# Fitting a helical minibinder to a HEAT repeat protein

How does a binder grip a helical surface where many side chains are small? The site on this target, a HEAT repeat domain-containing protein from a Candidatus Rokubacteria bacterium, mixes glycine, alanine, serine and threonine with larger hydrophobic residues and arginines. A partner must cover the nonpolar surface closely while keeping polar groups paired or exposed to water.

Target sequence: MGAITTGSMATSTLAGFGDAALDRVLEVFNSGENIARHSACGVLSEMLDEKNAAKVSNPVSRRKIKDALIRAAGDQSRFLRLGGIEGLAKLGDRDVIPLIRNLATSDPAKQVRDAADEALKKLR

Starting binder, 68 residues: EEEIFDFFTEEERKDYDTFVRLILALVIFIELYKSIKDPERKKELKKQIPRLFRLVIRAAKKILRRRR

Nothing here is measured in a laboratory: all structures and outcomes are computational predictions. Each candidate edits the best binder so far, called the parent, and is compared with it. The starting binder has no reliably predicted position on the target.

## 1. Positions 14, 21 and 28

In the binder's second helix, the edits are lysine 14 to glutamine, arginine 21 to histidine and isoleucine 28 to serine. With the parent's placement uncertain, the old residues have no assignable contacts.

The candidate is a poorer predicted binder and is dropped. Its placement is also uncertain, so contacts cannot explain the difference.

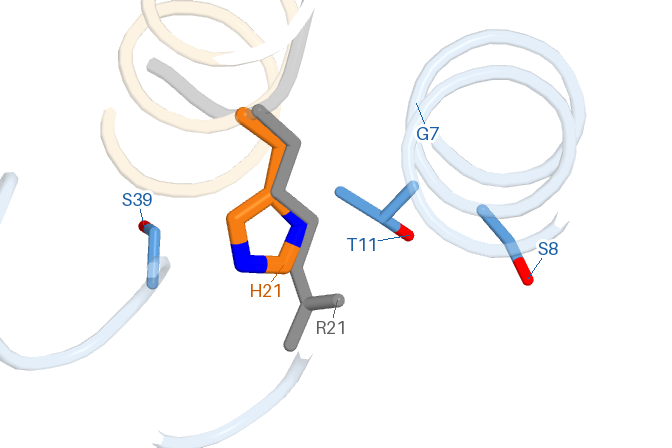
Arginine 21 to histidine near target Gly7, Ser8, Thr11 and Ser39, with the old side chain gray, the new one orange and target residues blue. In every panel, a dashed line is a polar contact in that particular model; the text goes by what most predictions agree on, which may be fewer bonds.

## 2. Position 15

Changing aspartate 15 to asparagine removes a negative charge from the second helix while preserving shape. The aspartate has no known target partner.

The edit is predicted to be neutral, and the parent stays. Asn15 brings no dependable docking arrangement.

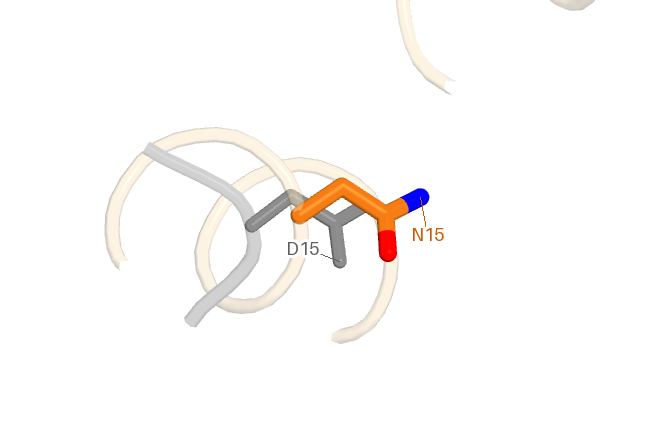
Aspartate 15 to asparagine, with no target residue close enough to draw.

## 3. Positions 3, 20 and 25

This candidate changes glutamate 3 to glutamine in the first helix, and valine 20 to methionine and alanine 25 to tyrosine in the second. The old residues' contacts are unknown.

Predicted binding is about the same, and the edits are set aside. The added nonpolar bulk leaves the complex unresolved.

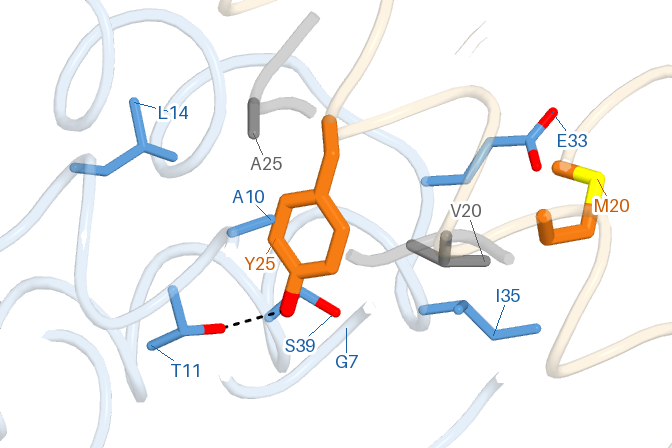
Alanine 25 to tyrosine and valine 20 to methionine, with target residues including Ala10, Leu14 and Ile35.

## 4. Position 48

In the third helix, changing glutamine 48 to asparagine shortens an amide side chain whose contacts cannot be assigned.

The prediction is essentially unchanged, so the parent remains. This edit alone does not settle the binder onto the target.

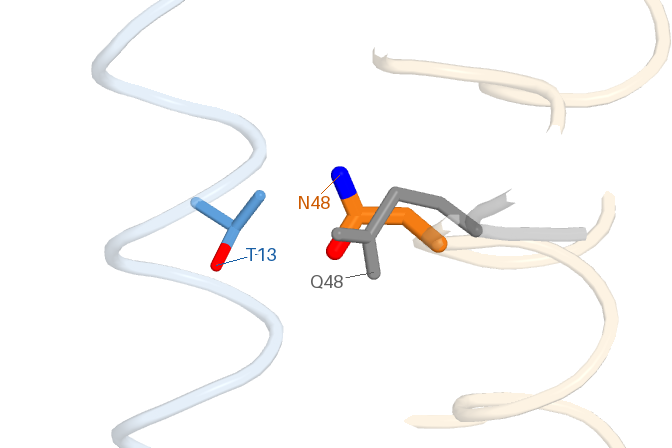
Glutamine 48 to asparagine, with target Thr13.

## 5. Position 51

The edit is arginine 51 to lysine, a swap of positive side chains in the third helix. Arg51 has no established target contact.

The swap is predicted to be neutral and is not kept. Without a trustworthy complex, this says little about what the position needs.

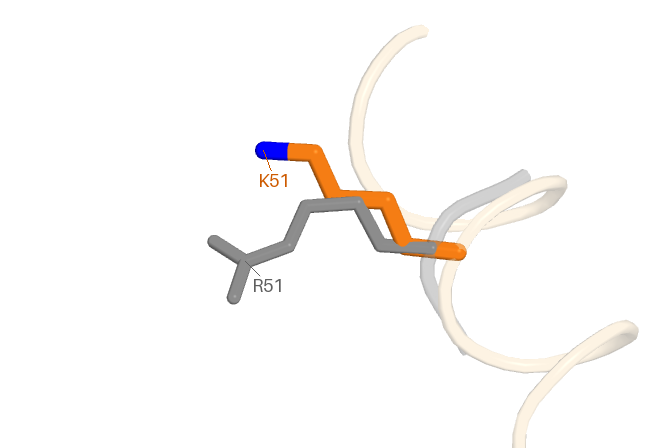
Arginine 51 to lysine, with no target residue near enough to show.

## 6. Positions 7, 35 and 48

Each helix receives an edit: phenylalanine 7 to lysine, serine 35 to threonine and glutamine 48 to asparagine. Again, the old contacts are undefined.

The candidate is predicted to bind better and becomes the parent. Contacts can now be read: binder Thr35 grazes target Arg24, while Lys7 and Asn48 have no consistent partner. Asn48 alone was neutral, but the gain cannot be assigned to either other edit. Replacing a hydrophobic ring with lysine might discourage competing placements, though the contacts do not establish this.

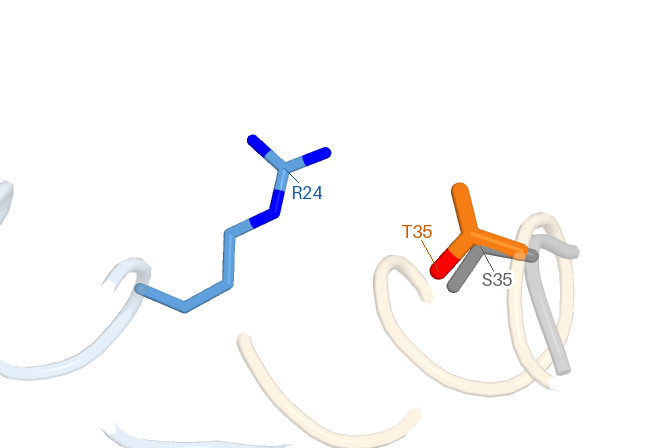
Serine 35 to threonine, with target Arg24.

## 7. Position 41

Changing arginine 41 to glutamate reverses a charge in the third helix. The arginine lies against target Phe17 and hydrogen bonds to its backbone.

The reversal is predicted to improve binding and is carried forward. Glu41 gives up the hydrogen bond, stays against Phe17 and forms a salt bridge with target Lys55. An acid plausibly suits that positive neighbor better. Elsewhere, binder Val20 reaches target Ala36, and binder Glu1 hydrogen bonds to the backbone of target Asn34, despite approaching the like-charged target Glu33.

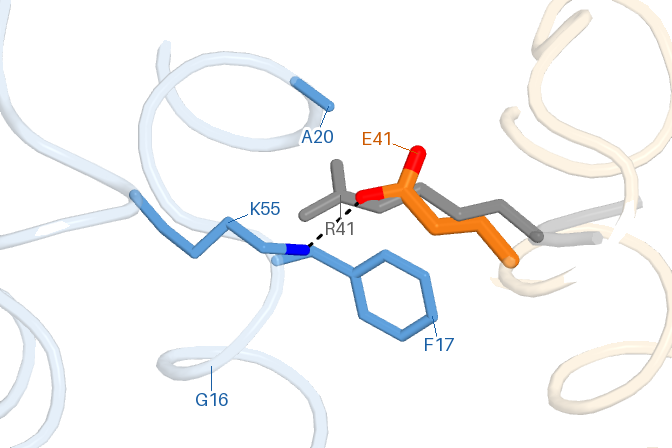
Arginine 41 to glutamate, with target Gly16, Phe17, Ala20 and Lys55.

## 8. Position 41

The edit is glutamate 41 to alanine, shortening the side chain that meets target Phe17 and Lys55.

This is a far poorer predicted binder, so Glu41 stays. Alanine cannot form the salt bridge and only skims Phe17. Binder Ile36 also slips off target Phe17 and Ala20, although binder Tyr16 gains target Ile35. The position probably needs reach as well as suitable charge: arginine offers length, but glutamate offers both.

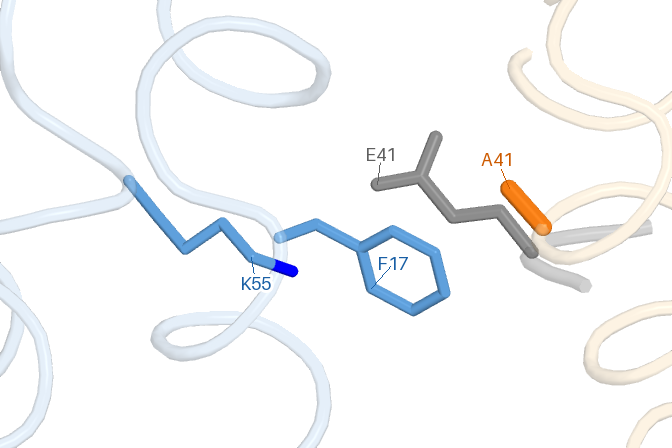
Glutamate 41 to alanine, with target Phe17 and Lys55.

## 9. Position 29

In the second helix, the edit is phenylalanine 29 to leucine. The ring rests on target Thr13, Leu14 and Phe17.

Leucine is predicted to be beneficial and enters the parent. It retains only Phe17, but binder Leu22, Asn48 and Leu55 now reach target Ala10, Thr13 and Thr6, respectively. Binder Arg21, Leu22 and Ile36 lose their respective contacts with target Thr11, Gly7 and Phe17. The smaller side chain may let the helices seat better, so a residue that touches less can still favor the whole interface.

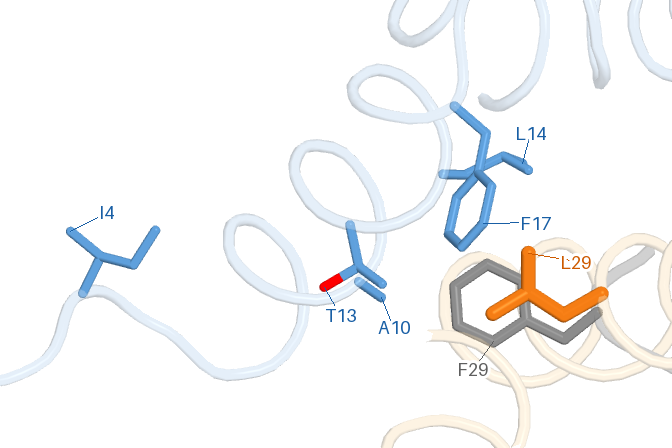
Phenylalanine 29 to leucine, with target residues including Thr13, Leu14 and Phe17.

## 10. Position 20

Changing valine 20 to phenylalanine enlarges a second-helix residue that sits against target Ile35 and Ala36.

The edit is predicted to impair binding and is discarded. Phe20 keeps only Ile35, and binder Glu31 separates from target Arg24. The ring may be too bulky here, shifting the helix enough to affect its far end.

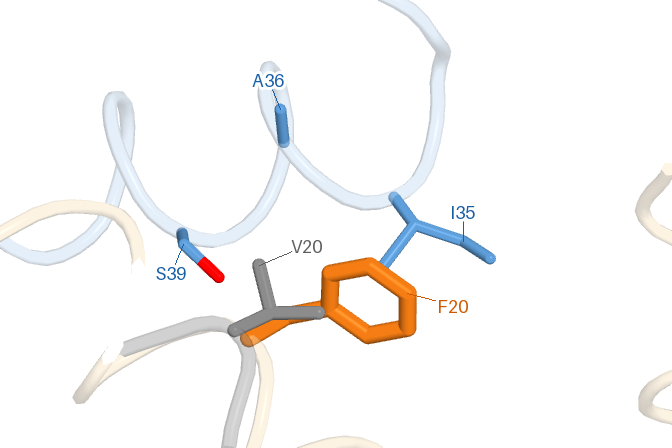
Valine 20 to phenylalanine, with target Ile35, Ala36 and Ser39.

## 11. Positions 20, 27 and 36

The edits are valine 20 to alanine, valine 27 to threonine and isoleucine 36 to serine. Val20 touches target Ile35 and Ala36. Val27, in the same helix, has no lasting target contact, and Ile36, in the following loop, brushes target Phe17 and Ala20.

The result is a better predicted binder and the new parent. Binder Ala20 retains target Ile35, while Thr27 and Ser36 make no regular target contact. Binder Ala25 gains target Leu14, and Glu41 rests on Phe17 but loses its Lys55 salt bridge, so that bridge appears dispensable here.

Both alanine and phenylalanine at position 20 lose target Ala36, which makes bulk the likelier explanation for phenylalanine's result. Closer seating could explain the present gain, but no single edit can take credit.

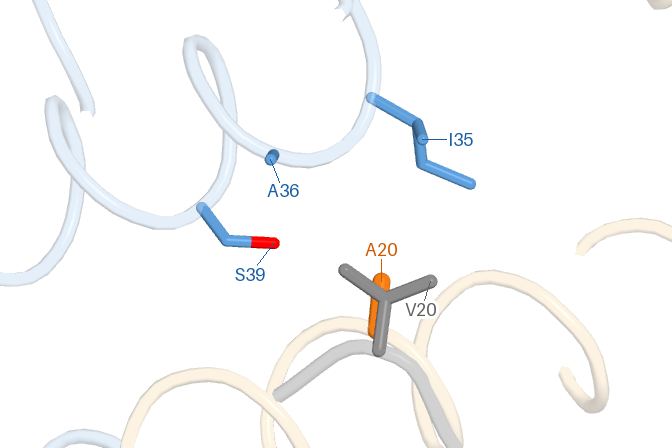
Valine 20 to alanine, with target Ile35, Ala36 and Ser39.

## 12. Position 18

The edit is threonine 18 to alanine, at a second-helix position touching target Thr6.

Predicted binding holds level, and the parent keeps Thr18. Ala18 meets target Ala3 instead, and binder Leu55 gains target Met9. These contacts may compensate, suggesting that this position tolerates either small residue.

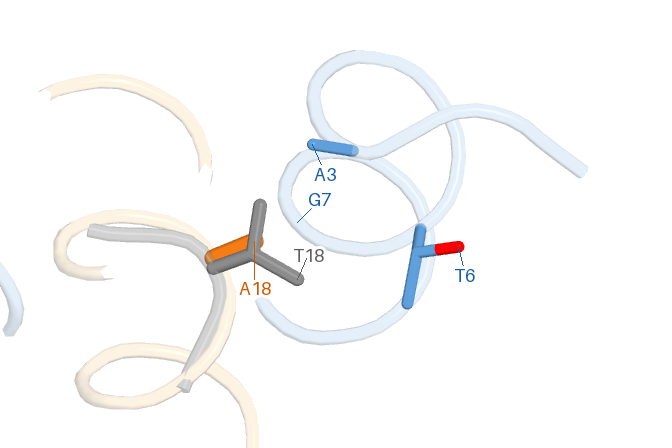
Threonine 18 to alanine, with target Ala3, Thr6 and Gly7.

## 13. Position 58

Changing arginine 58 to alanine removes a third-helix charge that has no persistent target partner.

The edit is predicted to be neutral and is not adopted. Ala58 is likewise uninvolved. The distant salt bridge between binder Glu2 and target Arg78 disappears without an evident cost, suggesting that it is not essential.

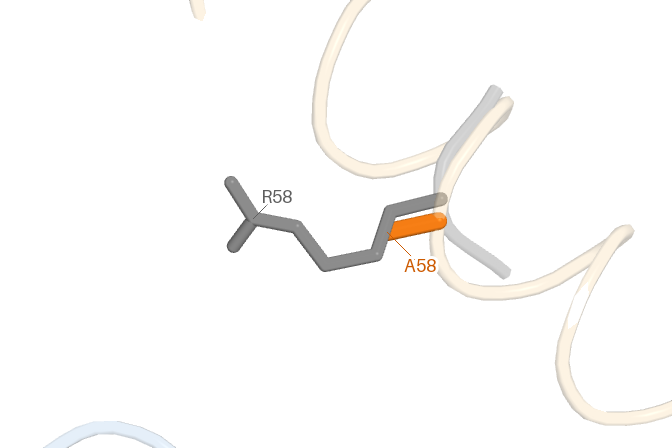
Arginine 58 to alanine, with no target residue within drawing range.

## 14. Positions 9, 21 and 28

This candidate combines threonine 9 to leucine, arginine 21 to histidine and isoleucine 28 to serine. Thr9 lies in a loop without steady target contact. In the second helix, Arg21 covers target Gly7, and Ile28 fits against target Leu14, Arg24 and Val25.

It is predicted to bind far worse and is dropped. Leu9 finds no partner. His21 keeps Gly7, adds target Thr11 and hydrogen bonds to target Ser39, but Ser28 retains only Leu14. Binder Glu1 also loses packing with target Asn34, and Glu2 loses its packing with target Ser77 and salt bridge with Arg78. Putting a small polar residue on a hydrophobic patch is a plausible cause, though the edits are not separated.

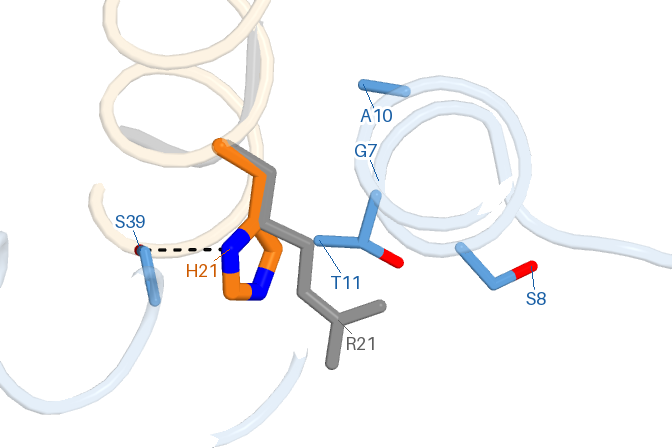
Arginine 21 to histidine, with target residues including Gly7, Thr11 and Ser39.

## 15. Position 32

Changing leucine 32 to isoleucine moves a side-chain branch toward the backbone of the second helix. The leucine spans target Phe17, Ala20, Ala21 and Arg24.

The isomer is predicted to be deleterious, so Leu32 remains. Ile32 loses Phe17 while keeping the others. Binder Arg21 gains target Thr11, and the bridge from binder Glu2 to target Arg78 breaks. Since the isomers are similarly hydrophobic, shape probably matters: leucine's more distant branch reaches the ring.

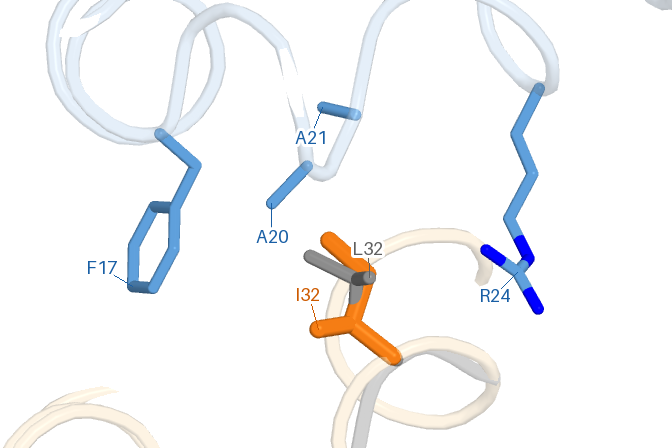
Leucine 32 to isoleucine, with target Phe17, Ala20, Ala21 and Arg24.

## 16. Positions 21, 45 and 52

The edits are arginine 21 to histidine, leucine 45 to alanine and leucine 52 to phenylalanine. Arg21 touches target Gly7. From the third helix, Leu45 meets target Phe17, and Leu52 meets target Met9 and Ala10.

The combination is predicted to bind worse and is set aside. All the edited positions keep their partners, with His21 adding a hydrogen bond to target Ser39 and Phe52 adding target Thr13. Binder Glu41 gains target Ala20, but binder Thr18, Leu22 and Leu32 lose target Thr6, Ala10 and Ala20, respectively. Together, the edits may unseat the second helix.

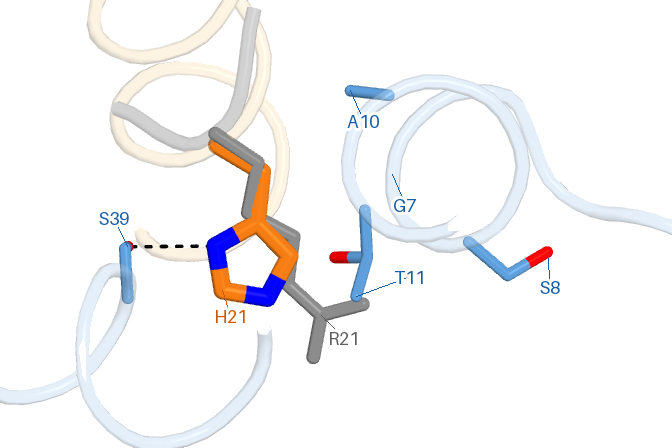
Arginine 21 to histidine, with target residues including Gly7, Ala10 and Ser39.

## 17. Positions 18, 21 and 48

Here the edits are threonine 18 to alanine, arginine 21 to serine and asparagine 48 to phenylalanine. The old residues touch target Thr6, Gly7 and Thr13, respectively.

The candidate is a much poorer predicted binder, and the parent stands. Ala18 only grazes Thr6 and Gly7, Ser21 keeps Gly7 and hydrogen bonds to target Ser39, and Phe48 stays on Thr13. Binder Leu29 gains target Leu14, but binder Leu32, Leu52 and Leu55 lose target Ala21, Met9 and Thr6, respectively. Ala18 alone was neutral, so suspicion falls on the other edits or the combination. The ring might wedge the third helix away.

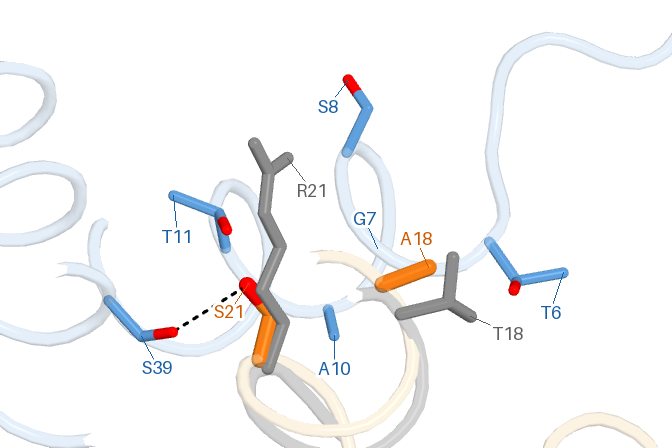
Arginine 21 to serine and threonine 18 to alanine, with target residues including Thr6, Gly7 and Ser39.

## 18. Position 22

Changing leucine 22 to threonine puts a shorter, more polar residue in the second helix, where leucine covers target Thr6 and Ala10.

The edit is predicted to impair binding and is not retained. Thr22 keeps both partners. Binder Leu52 shifts from target Met9 to Thr13, binder Arg21 gains target Thr11, and binder Glu1 loses packing with target Asn34. Threonine may fill the space less well and favor a helix less, but the contacts alone give no clear explanation.

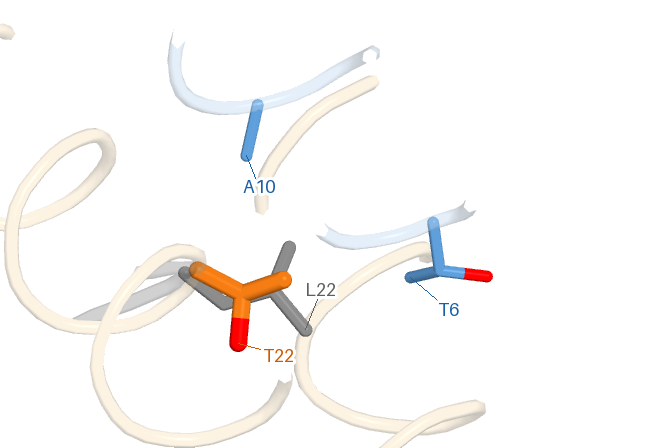
Leucine 22 to threonine, with target Thr6 and Ala10.

## The resulting design

Candidate 11 is the best overall, with a confidently modelled interface and far better predicted binding than the start. It carries Lys7, Ala20, Thr27, Leu29, Thr35, Ser36, Glu41 and Asn48.

Final sequence: EEEIFDKFTEEERKDYDTFARLILALTILIELYKTSKDPEEKKELKKNIPRLFRLVIRAAKKILRRRR

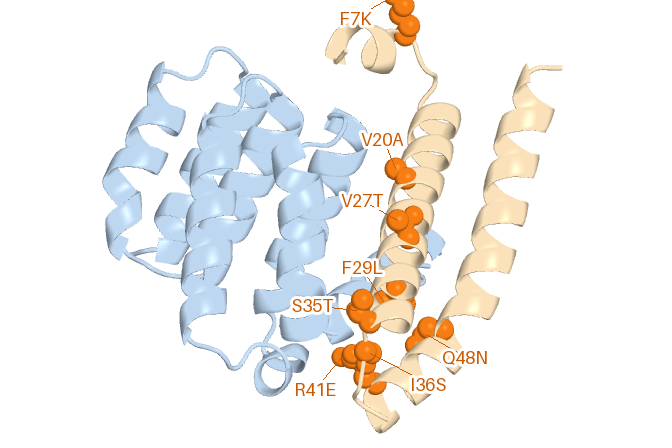
The final complex, with the target pale blue, the binder pale orange and side chains that differ from the start as orange spheres.

## What this target wants

The predictions favor a closely fitted aliphatic face on the binder's second helix. Leu22 covers target Thr6 and Ala10, while Leu24, Ala25 and Ile28 gather around target Leu14. Binder Leu29 and Leu32 meet target Phe17, as do Glu41, Glu44 and Leu45 from the third helix. Binder Asn48, Leu52 and Leu55 continue along target Thr13, Ala10, Met9 and Thr6. Single edits support leucine at binder positions 22, 29 and 32 and glutamate at 41. A small residue appears to suit position 20, beside target Ile35.

Polar contacts border this face: binder Glu1 with target Asn34, Thr35 with target Arg24, and Glu2 and Asp6 with target Arg78. Individual salt bridges can disappear without a predicted penalty, and new hydrogen bonds guarantee no gain. Every candidate that bonds position 21 to target Ser39 is predicted to bind worse, although always with other edits present.

The predictions argue against phenylalanine at binder positions 20 and 29, threonine at 22, isoleucine at 32, and arginine or especially alanine at 41. More tentatively, they favor keeping Arg21 and Ile28 and avoiding large rings at 48 and 52.